# Mutating a minibinder against a Ferrovum transcriptional regulator

The target was a transcriptional regulator from Ferrovum: MKPILLAYLRTLSVSQKDELAHACNTSIGYIRKACSKGQLLSPERCVLIEQISQGVVTRKDLRPDDWHLIWPEKKQDWSMPLTQGSTN

Starting minibinder: QDEDEDELIRILRSYIRKLRKYSETDPQARNLYRYLAERIDESDKDTLIVHITIARRILAKAEKNQ

All structures and binding outcomes here were computed, and none was measured.

## 1. Arg57Asn

The predicted outcome of Arg57Asn was a large loss of binding against the starting design, our first reference. In binder helix 3, Arg57 had lain against target Val56, hydrogen-bonded to its backbone and formed a salt bridge with target Asp61. The mutant could not be placed reliably, perhaps because asparagine lacks both the reach and the charge.

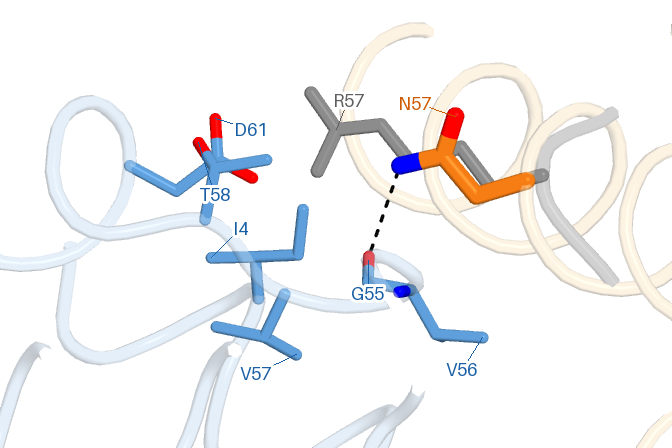
Arg57Asn, with the old side chain gray, the new one orange and target residues, including Val56 and Asp61, blue. Throughout, dashed lines are the polar contacts of just the one model drawn; only those that persist from model to model count as bonds in the text.

## 2. Gln28Glu, Tyr35Phe, Ile54Thr

When introduced together, Gln28Glu, Tyr35Phe and Ile54Thr severely impaired predicted binding. In helix 2, Gln28 had hydrogen-bonded to target Thr11 and Tyr35 had rested on target Arg10, while Ile54 in helix 3 covered target Ala7, Tyr8 and Val56. Polar threonine probably suited that greasy patch poorly, but no dependable complex emerged, and the three effects could not be separated.

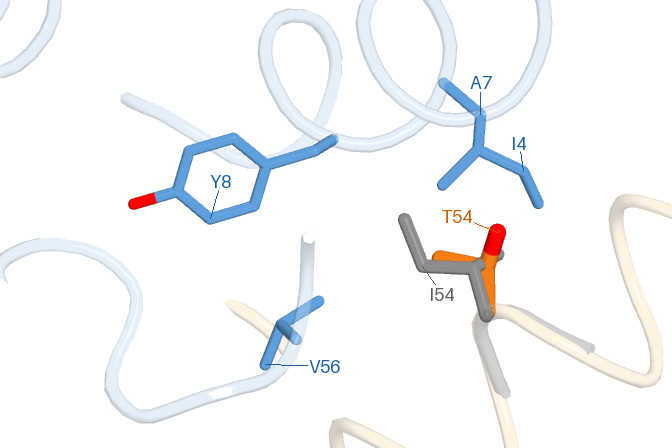
Ile54Thr laid onto the reference pose, beside target Ala7, Tyr8 and Val56.

## 3. Asn31Tyr, Leu32Val, Ile54Val

Next came Asn31Tyr, Leu32Val and Ile54Val, and modelled binding was diminished. In helix 2, Tyr31 touched target Thr11 and Leu12 but lacked asparagine's hydrogen bond to the Thr11 backbone, while Val32 still met Thr11. The smaller Val54 traded its patch for target Ile4, and binder Lys61 left target Val56. Either thinner packing or the missing bond could have been responsible.

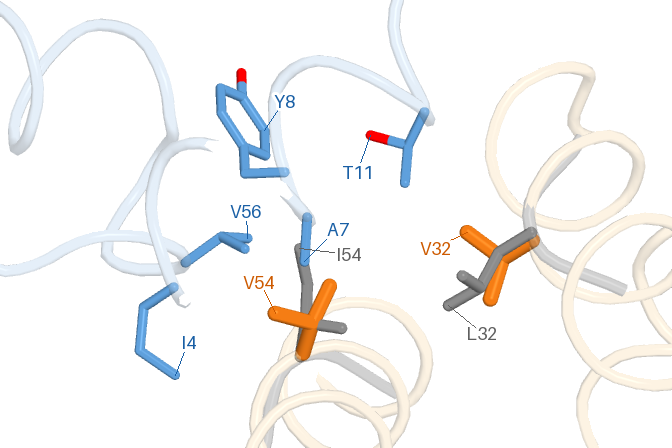
Ile54Val and Leu32Val near target Ile4, Thr11 and Val56, with the reference laid onto the new pose.

## 4. Asn31His, Leu32Lys, Arg57Val

The computed result of Asn31His, Leu32Lys and Arg57Val was much poorer binding. The model found no convincing arrangement. Valine could not have kept the salt bridge to target Asp61, and lysine brought charge where leucine had touched target Thr11, so there were several plausible causes.

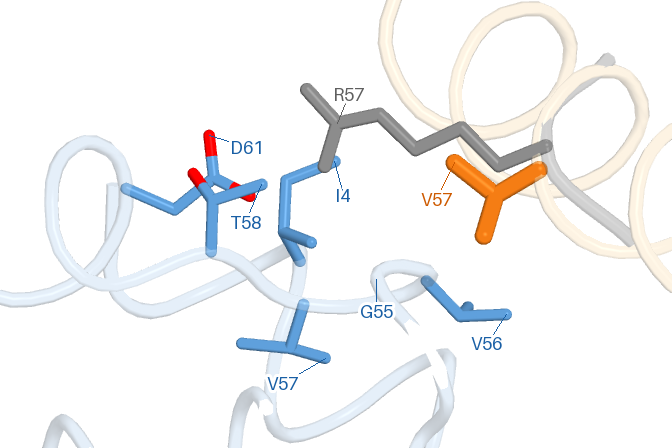
Arg57Val superposed on the reference pose, near target Val56 and Asp61.

## 5. Gln28Phe, Ile54Tyr, Arg57Phe

Placed in the binder together, Gln28Phe, Ile54Tyr and Arg57Phe sharply weakened predicted binding. The docking was uncertain. The rings may have crowded the interface, and phenylalanine could replace neither the hydrogen bond to target Thr11 nor the pairing with target Asp61.

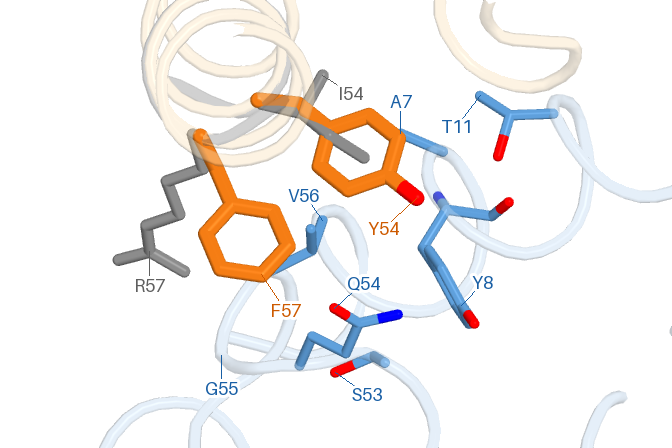
Arg57Phe and Ile54Tyr laid onto the reference pose, with target Ala7, Tyr8 and Val56.

## 6. Ile58Asn, Lys61Arg, Asn65Gln

This mutant combined Ile58Asn, Lys61Arg and Asn65Gln in helix 3, and predicted binding fell. Ile58 had sat against target Thr11 and Val56, which asparagine only grazed. Arg61 kept lysine's contacts and Gln65 gained a hydrogen bond to target Gln54, while binder Gln28 lost its bond to Thr11 and met target Leu12. The lost hydrophobic contact may have outweighed the gains.

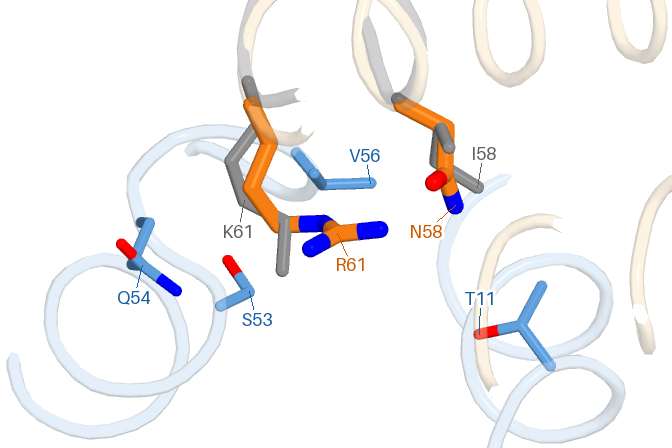
Lys61Arg and Ile58Asn beside target Thr11, Gln54 and Val56.

## 7. His51Tyr

The predicted outcome of His51Tyr was improved binding, and this mutant became the reference. The histidine in helix 3 had only brushed target Arg10, whereas the larger tyrosine settled against target Ala7. Helix 2 also changed partners: Gln28 and Asn31 gave up their hydrogen bonds to target Thr11, with Gln28 now bonding to target Tyr8 and the Ser53 backbone, and Asn31 to target Gln16. The benefit may have owed as much to this rearrangement as to the ring.

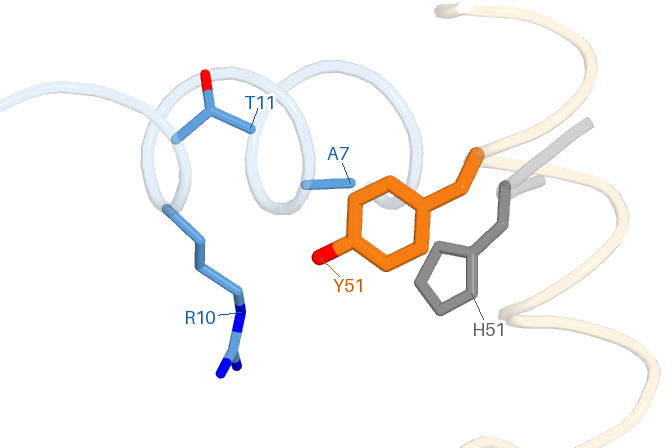
His51Tyr with target Ala7, Arg10 and Thr11.

## 8. Val50Leu

When added to that reference, Val50Leu improved modelled binding and was kept. From helix 3, valine had touched target Pro3 and Ile4. Leucine held both and reached target Ala7, its extra length presumably covering this nonpolar surface more fully.

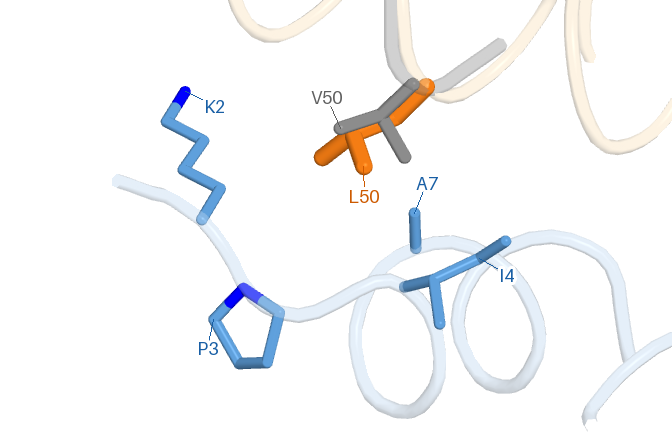
Val50Leu beside target Pro3, Ile4 and Ala7.

## 9. Tyr35Asp

Tyr35Asp was examined next, and predicted binding was greatly diminished. The ring in helix 2 had by now lain across target Arg10 and Thr11. Aspartate made a salt bridge with Arg10 instead, and binder Gln28 and Asn31 reverted to their earlier hydrogen bonds with Thr11. A charge pair apparently could not replace the broad ring, which may also have helped position the helix.

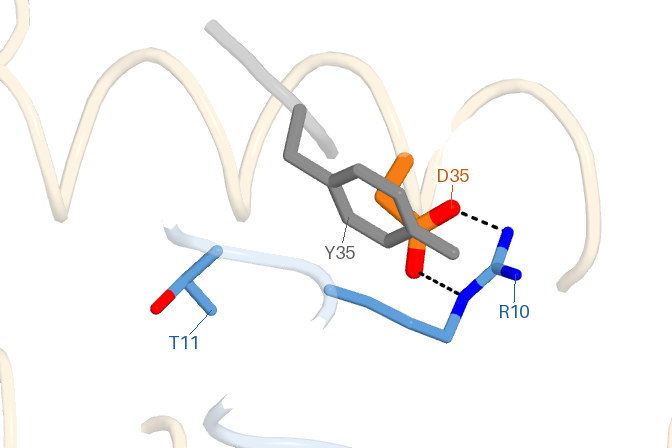
Tyr35Asp with target Arg10 and Thr11.

## 10. Leu32Lys, Asp44Met

The computed effect of Leu32Lys with Asp44Met was a large loss of binding. No trustworthy pose emerged, and the old contacts did little to explain why: Leu32 had only skimmed target Thr11, and Asp44, in a binder loop, had no stable target partner. Both mutants containing Lys32 fared badly, but it was never tested alone.

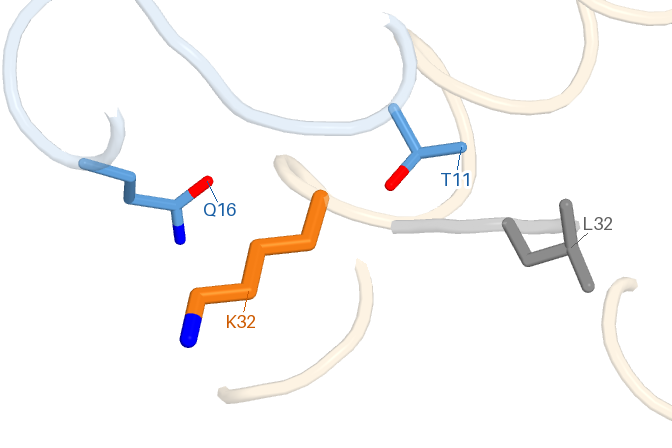
Leu32Lys superposed on the reference pose, near target Thr11 and Gln16.

## 11. Gln1Ser, Pro27Gln

Introduced as a pair, Gln1Ser and Pro27Gln strengthened predicted binding, and both were carried forward. The binder's first residue made no lasting target contact in either form, and Gln27 just reached target Gln16. Contacts hardly accounted for the gain, although removing proline might have subtly adjusted helix 2.

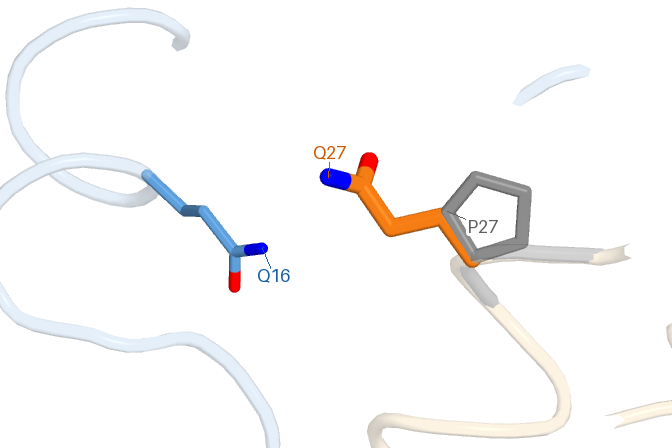
Pro27Gln near target Gln16, with the previous reference laid onto the new pose.

## 12. Tyr51Phe, Arg57Tyr

Here the mutations were Tyr51Phe and Arg57Tyr, and modelled binding dropped steeply. The complex could not be predicted with confidence. Phenylalanine lacked the hydroxyl of Tyr51, which in this reference bonded to the backbone of target Ala7, and Tyr57 offered target Asp61 no positive charge. The latter seemed the likelier cause, given the first mutant.

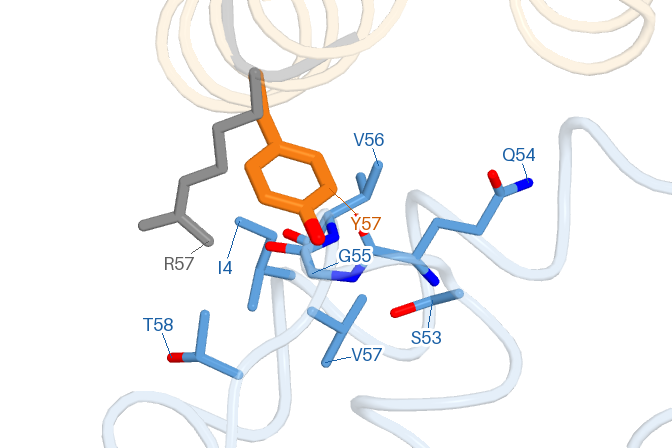
Arg57Tyr laid onto the reference pose, near target Ile4, Val56 and Thr58.

## 13. Glu63Arg

The outcome of Glu63Arg was essentially no change in predicted binding, so the reference stood. Neither side chain engaged the target consistently from this spot late in helix 3, which probably explained the tolerance of a charge reversal.

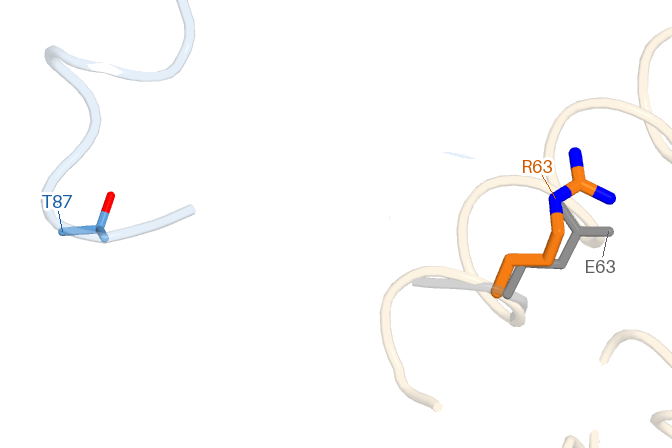
Glu63Arg with target Thr87.

## 14. Asp46Glu, Thr47Asp, Lys61Arg

When introduced into helix 3, Asp46Glu, Thr47Asp and Lys61Arg improved computed binding, giving a new reference. Positions 46 and 47 had lacked steady partners. Now Glu46 grazed target Met1 and Lys2, while Asp47 lay against Lys2 and formed salt bridges with it and target Arg10. Arg61 stayed against target Gln54 without lysine's hydrogen bond to its backbone, and binder Tyr51 lost its bond to target Ala7. Charge pairing by Asp47 was the most attractive explanation, though no mutant isolated it.

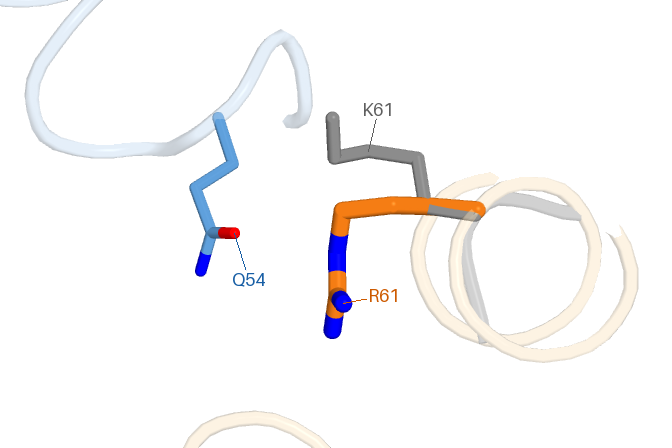
Lys61Arg beside target Gln54.

## 15. Asp44Glu, Arg57Asn

Asp44Glu and Arg57Asn were examined together, and predicted binding was much reduced. Asn57 preserved both the packing and the backbone hydrogen bond at target Val56, but not the salt bridge to target Asp61, which again pointed to arginine's charge. However, Glu44 also lost a bridge that Asp44 had acquired with target Lys2, and binder Asn31 slipped off target Thr11.

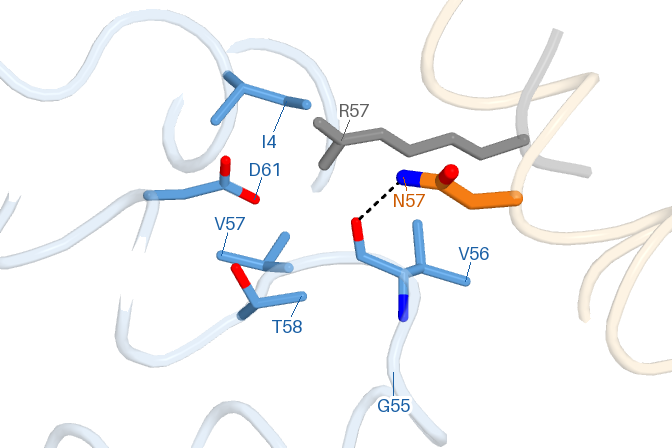
Arg57Asn with target Val56, Thr58 and Asp61.

## 16. Tyr51Glu

The modelled result of Tyr51Glu was about the same binding, and the reference kept tyrosine. The ring's contact with target Ala7 and its hydrogen bond to target Arg10 disappeared, and glutamate found no regular partner. In possible compensation, binder Tyr35 bonded to Arg10, while binder Glu46 met target Met1 and bonded to the Lys2 backbone. The ring thus seemed dispensable in this background.

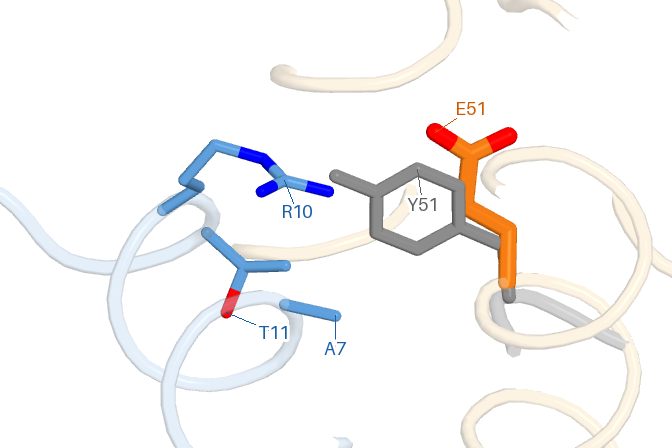
Tyr51Glu near target Ala7, Arg10 and Thr11.

## What the predictions favored

The best design was mutant 14, predicted to bind far better than the start, with a confidently modelled interface. It carried Gln1Ser, Pro27Gln, Asp46Glu, Thr47Asp, Val50Leu, His51Tyr and Lys61Arg.

Final sequence: SDEDEDELIRILRSYIRKLRKYSETDQQARNLYRYLAERIDESDKEDLILYITIARRILARAEKNQ

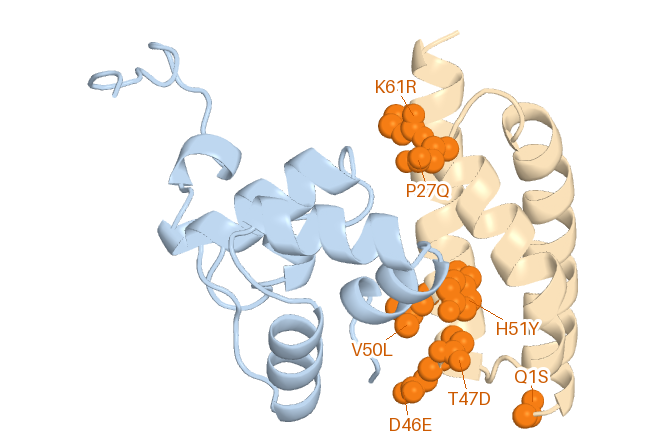
The final complex, with the target pale blue, the binder pale orange and side chains that differ from the start as orange spheres.

The predictions favored a largely nonpolar face on binder helix 3, with Leu50, Thr53, Ile54 and Ile58 covering target Ile4, Ala7, Tyr8 and Val56. Complementary charges flanked it: binder Arg57 for target Asp61, and binder Asp44 and Asp47 for the basic patch of target Lys2 and Arg10. On helix 2, they favored an aromatic ring at 35 over target Arg10 and Thr11, and amides at 28 and 31 bonding to target Tyr8, Ser53, Gln54 and Gln16. At binder position 51, tyrosine beat histidine, though glutamate later did about as well.

The clearest things to avoid were replacing binder Arg57, which always accompanied a large predicted loss, and trading the ring at 35 for aspartate. Smaller or more polar residues at 54 and 58, and lysine at 32, also looked unfavorable, but that evidence came only from combined mutations.